# Fitting a minibinder to an Oceanospirillum DUF3305 protein

How can a small helical protein hold on to a surface where greasy side chains lie among charged ones? It has to cover the nonpolar patches without crowding them or stranding a charge. Here a 65-residue minibinder meets such a site on a DUF3305 domain-containing protein from Oceanospirillum.

Target sequence, possibly a single domain: MREQKQNNVRLLGIELSPLELRSGRWVLHEWQIDNLWPAPDPEPEEGHQELSKDGNPLTWLPLELHRDERSAYRFNLNSVVPHIFVLCDDTEDDEWLPMQITACQDLAASWLDGEQKVLEYPMPEALQCWIEAFITEHGELIEVKKKKRYAGDKADKRTANREKPSASEKTGDPL

Starting binder: MDFDEFFELHSDNYRVILRLRRILERLARDGNEEWFEVELRFMRRLMGEEFYEFFVEQYERLRRR

All structures here are modelled, so every effect on binding is a prediction, not a measurement.

The binder starts with its second helix against target Glu125, Cys129 and Glu132, and its third against target Arg10, Pro38 and Trp130. Each variant is made from, and compared with, the incumbent, the best design so far. Mutations are always in the binder.

## Variant 1

Is R41D predicted to be favourable for binding?

Result: Yes, strongly. Binder Arg41, in the third helix, has no steady contact, whereas Asp41 rests against target Pro38. The pose shifts, and binder Glu39 gains a hydrogen bond to the backbone of target Glu125. Removing a positive charge from the helix facing target Arg10 may help. This variant becomes the incumbent.

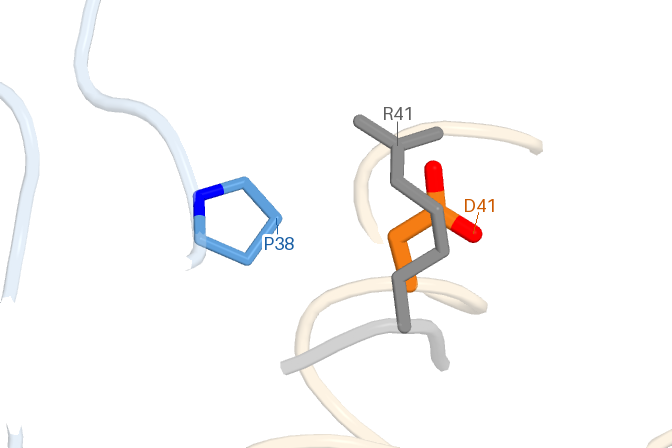
R41D near target Pro38, with the old side chain gray, the new one orange and target residues blue. Throughout, dashed lines are the polar contacts of just the one model drawn; a bond that most other predictions lack is treated as absent in the text.

## Variant 2

Are I23A, L27Y and V38F together predicted to strengthen or weaken binding?

Result: To strengthen it. Binder Val38 only grazes the target, but in the shifted pose Phe38 lies against target Arg10, Pro38, Ala126, Leu127 and Trp130. Binder Ala23 and Tyr27 make only faint contact. The ring plausibly fills a largely nonpolar hollow, though its share of the gain is not isolated. All three mutations are kept.

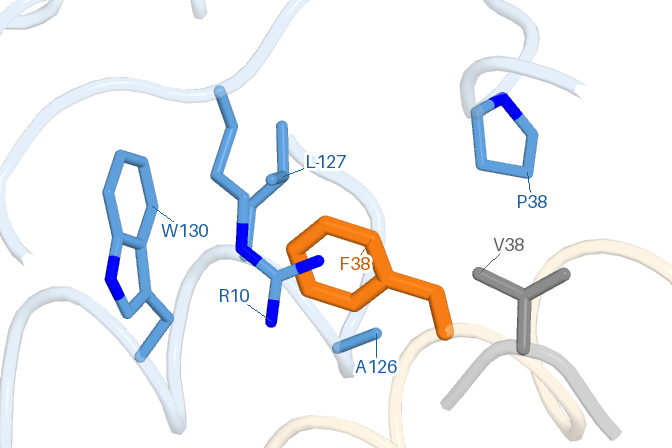
V38F among target Arg10, Pro38, Ala126, Leu127 and Trp130.

## Variant 3

Does E39K make a better binder in the model?

Result: No, a worse one. Binder Glu39 rests on target Ala126 and Cys129, while Lys39 finds no steady partner and the pose moves. The lost packing, the reversed charge or both could be responsible.

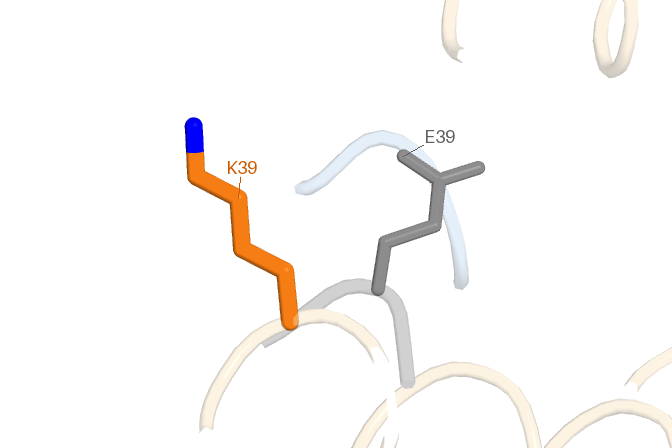
E39K, with no target residue close enough to draw.

## Variant 4

What is the expected outcome of E33D?

Result: Binding is likely impaired. Neither side chain at binder position 33 steadily touches the target, so direct contacts do not explain this. Aspartate's poorer fit to helices is one possibility.

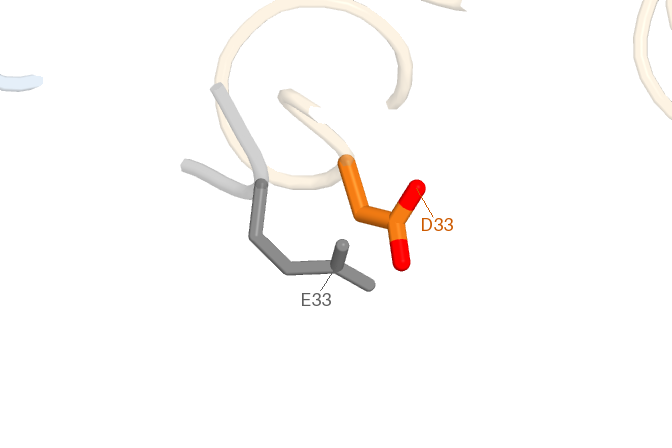
E33D, with no target residue within drawing range.

## Variant 5

Compared with the incumbent, does R15E improve predicted binding?

Result: No, it declines. Binder Arg15 packs against target Arg74 and Glu132 and forms a salt bridge with target Glu140. Glu15 escapes the like charge of Arg74, but loses the bridge and puts an acid beside Glu132, apparently a poor trade.

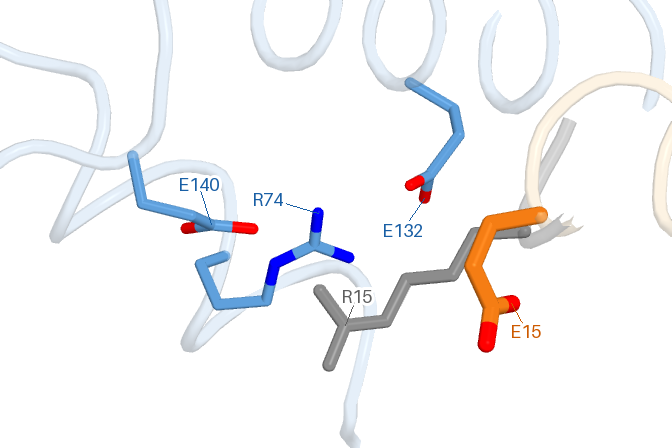
R15E with target Arg74, Glu132 and Glu140.

## Variant 6

Is F38M a favourable change in the model?

Result: No, it is strongly unfavourable. Binder Met38 keeps the contacts with target Arg10, Pro38 and Leu127 but loses Ala126 and Trp130. A flexible nonpolar chain seems unable to fill this space as a broad, rigid ring does.

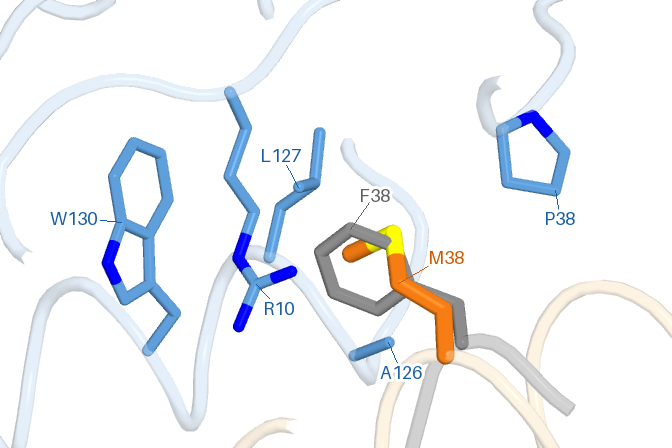
F38M with target Arg10, Pro38, Ala126, Leu127 and Trp130.

## Variant 7

Is V16K predicted to strengthen or weaken binding?

Result: To weaken it greatly. Binder Val16 sits against target Glu132 and Ala133. Lys16 holds no steady contact, the pose shifts, and neighbouring binder Arg15 loses its packing too. Despite the nearby acid, this spot probably needs a compact nonpolar group.

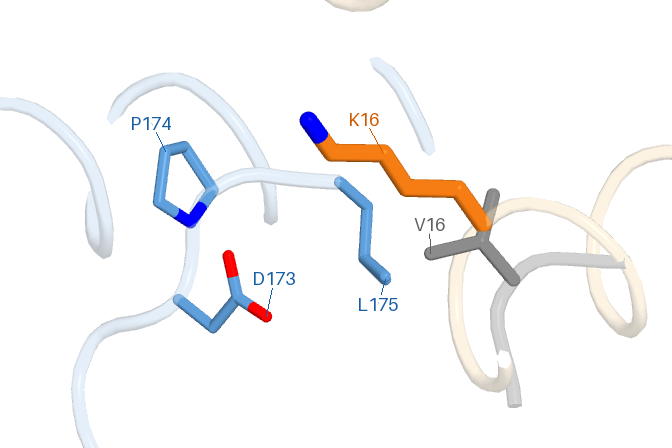
V16K with target Asp173, Pro174 and Leu175.

## Variant 8

Do R26E, E34L and F42V make a better binder in the model?

Result: Yes, they do. Binder Glu26 replaces a salt bridge to target Glu125 with a hydrogen bond to its backbone, and also touches target Pro124. Binder Leu34 keeps contact with target Pro38 but not Trp37. Binder Val42 keeps target Trp130 while giving up Cys129 and Ala133, and binder Leu46 now reaches Ala133. The smaller valine may let the helix settle, but the credit is shared. All three carry forward.

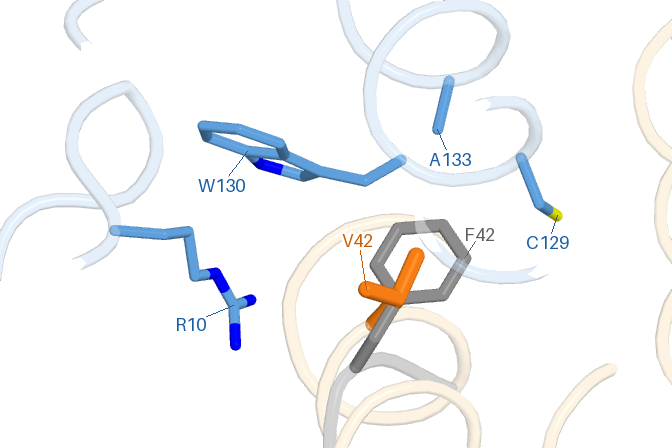
F42V with target Arg10, Cys129, Trp130 and Ala133.

## Variant 9

How are E26A, E39A and R45Q expected to fare together?

Result: Binding is likely impaired. Binder Ala26 loses its hold on target Pro124 and Glu125, and binder Ala39 only brushes target Ala126. Binder Gln45 exchanges hydrogen bonds to target Asn7 and the Lys5 backbone for one to Arg10. The pose shifts, and any of these changes could contribute.

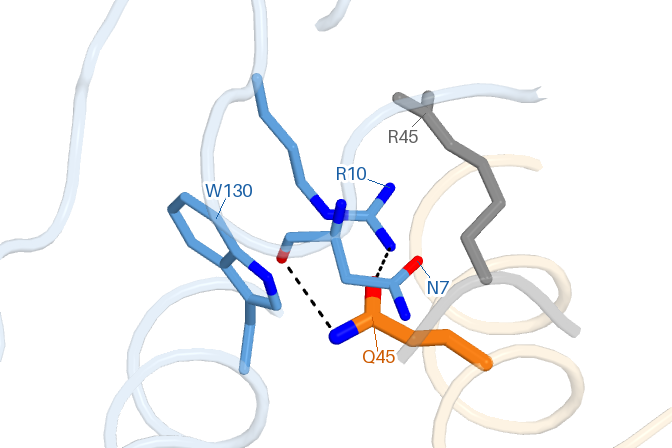
R45Q with target Asn7, Arg10 and Trp130.

## Variant 10

Does R22V improve predicted binding over the incumbent?

Result: No, it declines sharply. Both side chains at binder position 22 touch target Glu125, but the variant loses binder Glu26's hydrogen bond to that residue's backbone. Arginine may offset the charge of these neighbouring acids, although the contacts hardly explain so large a drop.

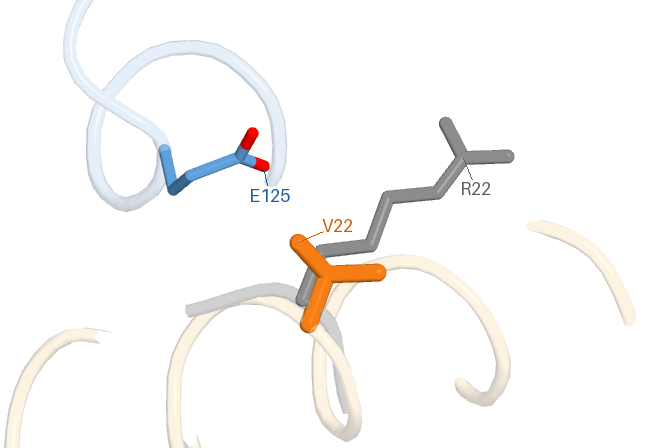
R22V beside target Glu125.

## Variant 11

Is E39A alone predicted to be favourable?

Result: No, unfavourable. Binder Ala39 loses target Cys129 and scarcely reaches Ala126, and the pose shifts. Since lysine also fares worse here, glutamate seems to offer a useful combination of reach and charge. This mutation could account for the decline in variant 9.

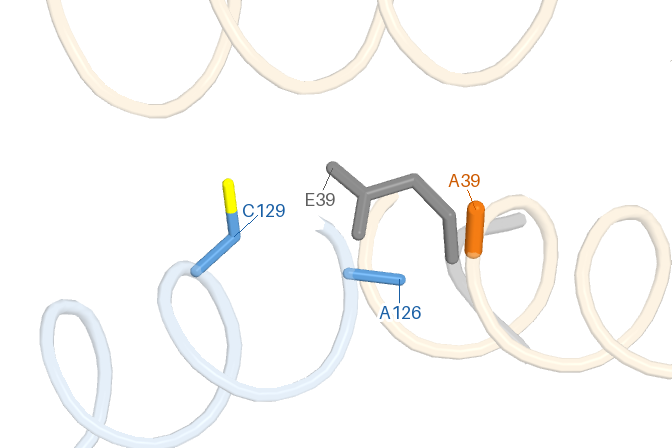
E39A near target Ala126 and Cys129.

## Variant 12

Are R19H, L34K and L46Q predicted to strengthen or weaken binding?

Result: Neither; it stays about the same. Binder His19 gives up a salt bridge to target Glu132 but hydrogen-bonds to Glu125. Binder Lys34 adds hydrogen bonds to target Asn35 and the Leu36 backbone. Binder Gln46 trades packing on target Ala133 for hydrogen bonds to Arg10 and Trp130. Gains and losses may cancel, and the incumbent stays.

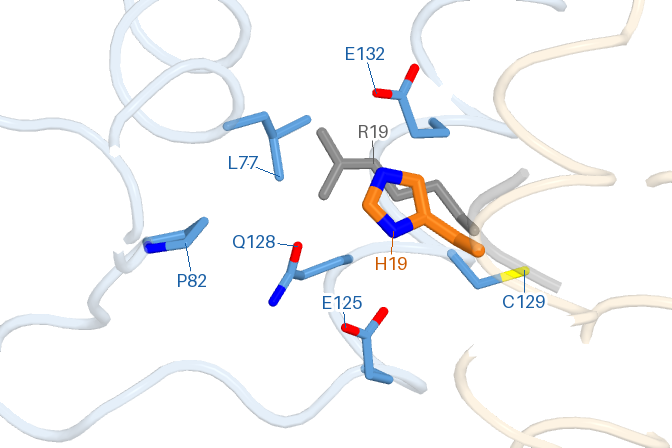
R19H with target Leu77, Glu125, Gln128, Cys129 and Glu132.

## Variant 13

Does N13S make a better binder in the model?

Result: No, a worse one. Both side chains at this binder loop position only graze target Thr136. Binder Arg15 loses its salt bridge to target Glu140, but the cause of the decline is unclear.

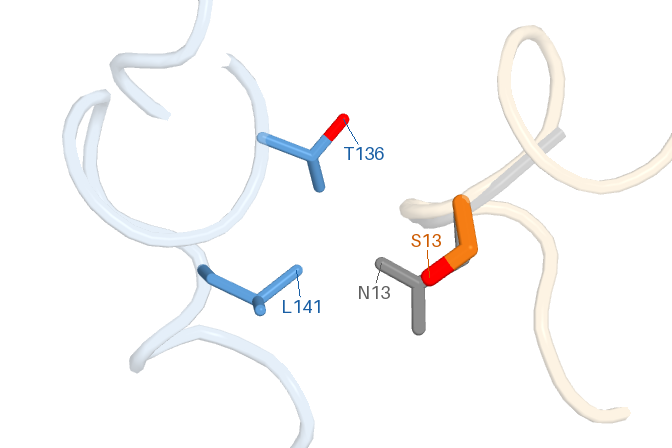
N13S near target Thr136 and Leu141.

## Variant 14

What is the expected outcome of A23I, D41R and L46A?

Result: Binding is likely much impaired. In the incumbent, binder Ala23 touches target Glu125, binder Asp41 forms a salt bridge with target Arg10, and binder Leu46 rests on target Asn7 and Ala133. The variant has no reliable pose, so its contacts are unknown. Repulsion between binder Arg41 and target Arg10 would fit variant 1, but is not isolated here.

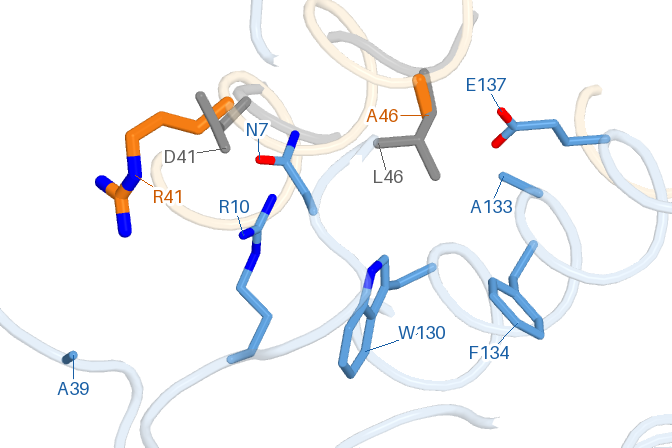
L46A and D41R with target Asn7, Arg10, Trp130 and Ala133.

## Variant 15

Compared with the incumbent, does D30R improve predicted binding?

Result: No, it is on a par. Binder position 30 has no steady target contact with either charge, which probably explains the tolerance. The mutation is not kept.

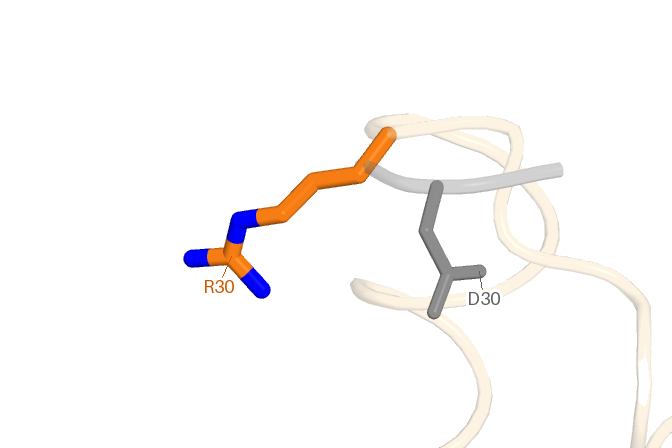
D30R, with no target residue near enough to show.

## Variant 16

Are L34E, E39S and D41E favourable in the model?

Result: No, unfavourable. Binder Glu34 touches target Trp37 and Pro38, but binder Ser39 loses target Cys129, and binder Glu41 no longer forms the salt bridge to target Arg10. The pose shifts with contact changes resembling those of E39A, so shortening position 39 may be part of the cost.

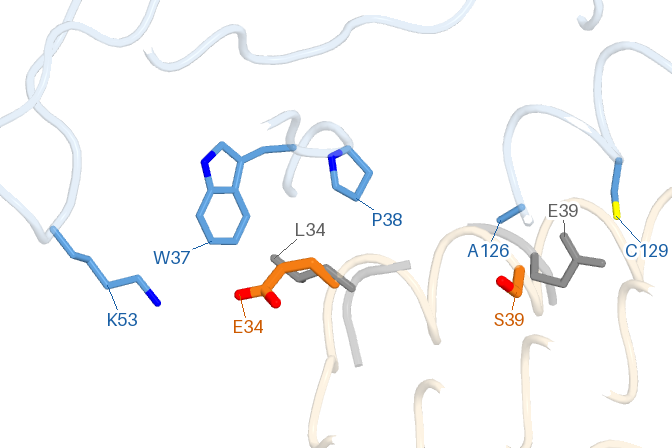
L34E and E39S with target Trp37, Pro38, Ala126 and Cys129.

## Variant 17

Is R19A predicted to strengthen or weaken binding?

Result: Neither. Binder Ala19 still touches target Cys129 and Glu132, but loses the salt bridge to Glu132 and hydrogen bonds to Gln128 and the Leu77 backbone. Relief from the like charge of target Arg74 may compensate. A well-connected residue can thus be dispensable, though the incumbent retains Arg19.

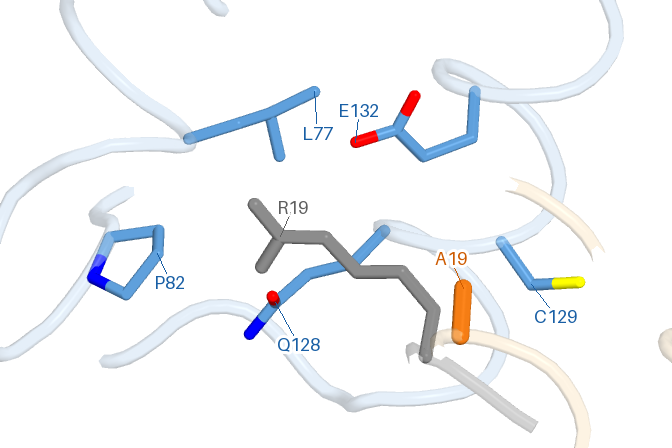
R19A with target Leu77, Gln128, Cys129 and Glu132.

## Variant 18

Do L34R, D41E and R45W make a better binder in the model?

Result: No, a far worse one. Binder Arg34 hydrogen-bonds to target Asn35 and the Leu36 backbone, and binder Trp45 spreads over target Asn7, Trp130, Ala133, Phe134 and Glu137. However, the hydrogen bonds of binder Arg45 disappear, as does the salt bridge from position 41 to target Arg10. The added packing seemingly cannot repay those losses.

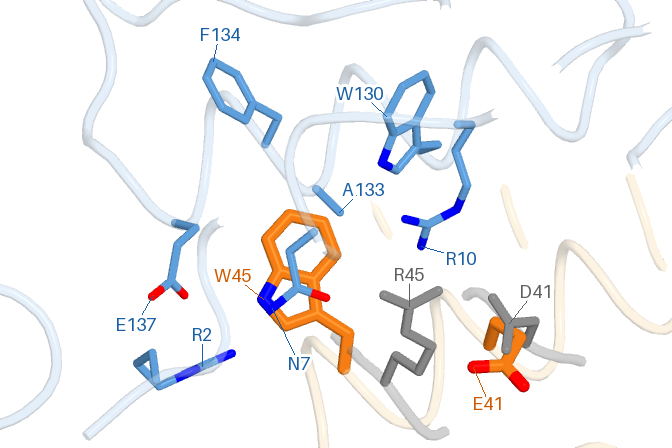
R45W and D41E with target Asn7, Arg10, Trp130, Phe134 and Glu137.

## Variant 19

What is the expected outcome of L20A?

Result: Binding is likely improved. Leucine and alanine at binder position 20 both just skim target Cys129. Elsewhere, binder Ala23 gains contact with target Ala126, and binder Leu46 with target Trp130, suggesting that less bulk lets the helices seat better. The gain comes despite losing binder Arg15's salt bridge to target Glu140. L20A is kept.

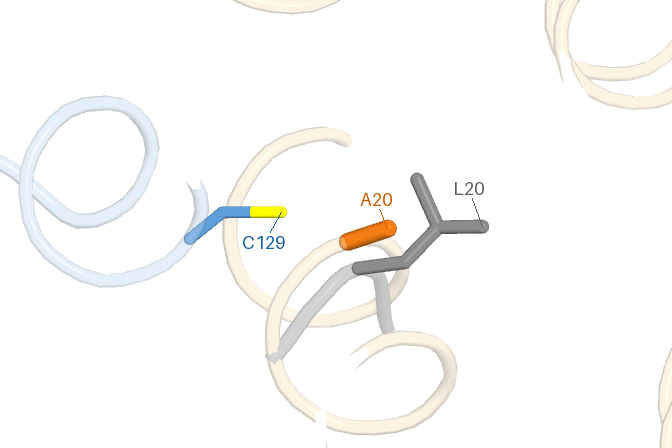
L20A near target Cys129.

## What the target asks of a binder

Variant 19 is the best overall, carrying L20A, I23A, R26E, L27Y, E34L, V38F, R41D and F42V. Its modelled interface is confident, and it is predicted to bind far better than the start.

Final binder: MDFDEFFELHSDNYRVILRARRALEEYARDGNELWFEFELDVMRRLMGEEFYEFFVEQYERLRRR

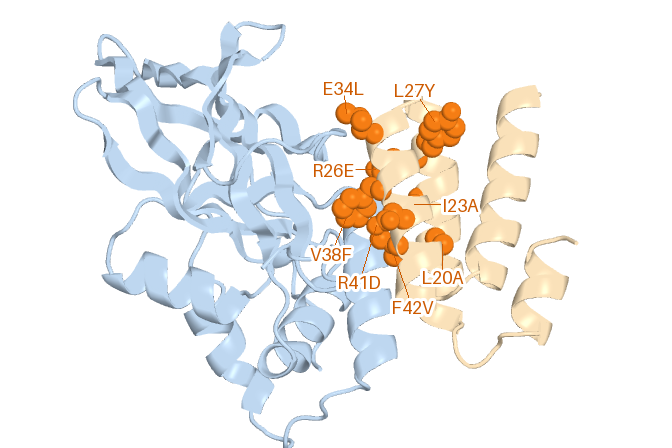
The final complex, with the target pale blue, the binder pale orange and side chains that differ from the start as orange spheres.

On the binder's third helix, the predictions favour an aromatic ring at 38 reaching target Ala126, Leu127 and Trp130, glutamate at 39 against target Cys129, and aspartate at 41 facing target Arg10. Binder Trp35, never varied, covers target Leu36, Trp37 and Pro38. Binder Val42 and Leu46 pack against target Trp130, and binder Arg45 hydrogen-bonds to the target's N-terminal loop, though these positions are tested only in combinations.

On the second helix, they favour compact, nonpolar Val16 against target Ala133, a small residue at 20, and arginines at 15 and 22 beside target Glu132 and Glu125. Binder positions 19 and 30 appear tolerant.

The predictions argue against an acid at binder position 15, lysine at 16, valine at 22, methionine at 38, lysine or a short side chain at 39, and arginine at 41. They also favour leaving binder Asn13 and Glu33 alone, although neither makes much contact with the target.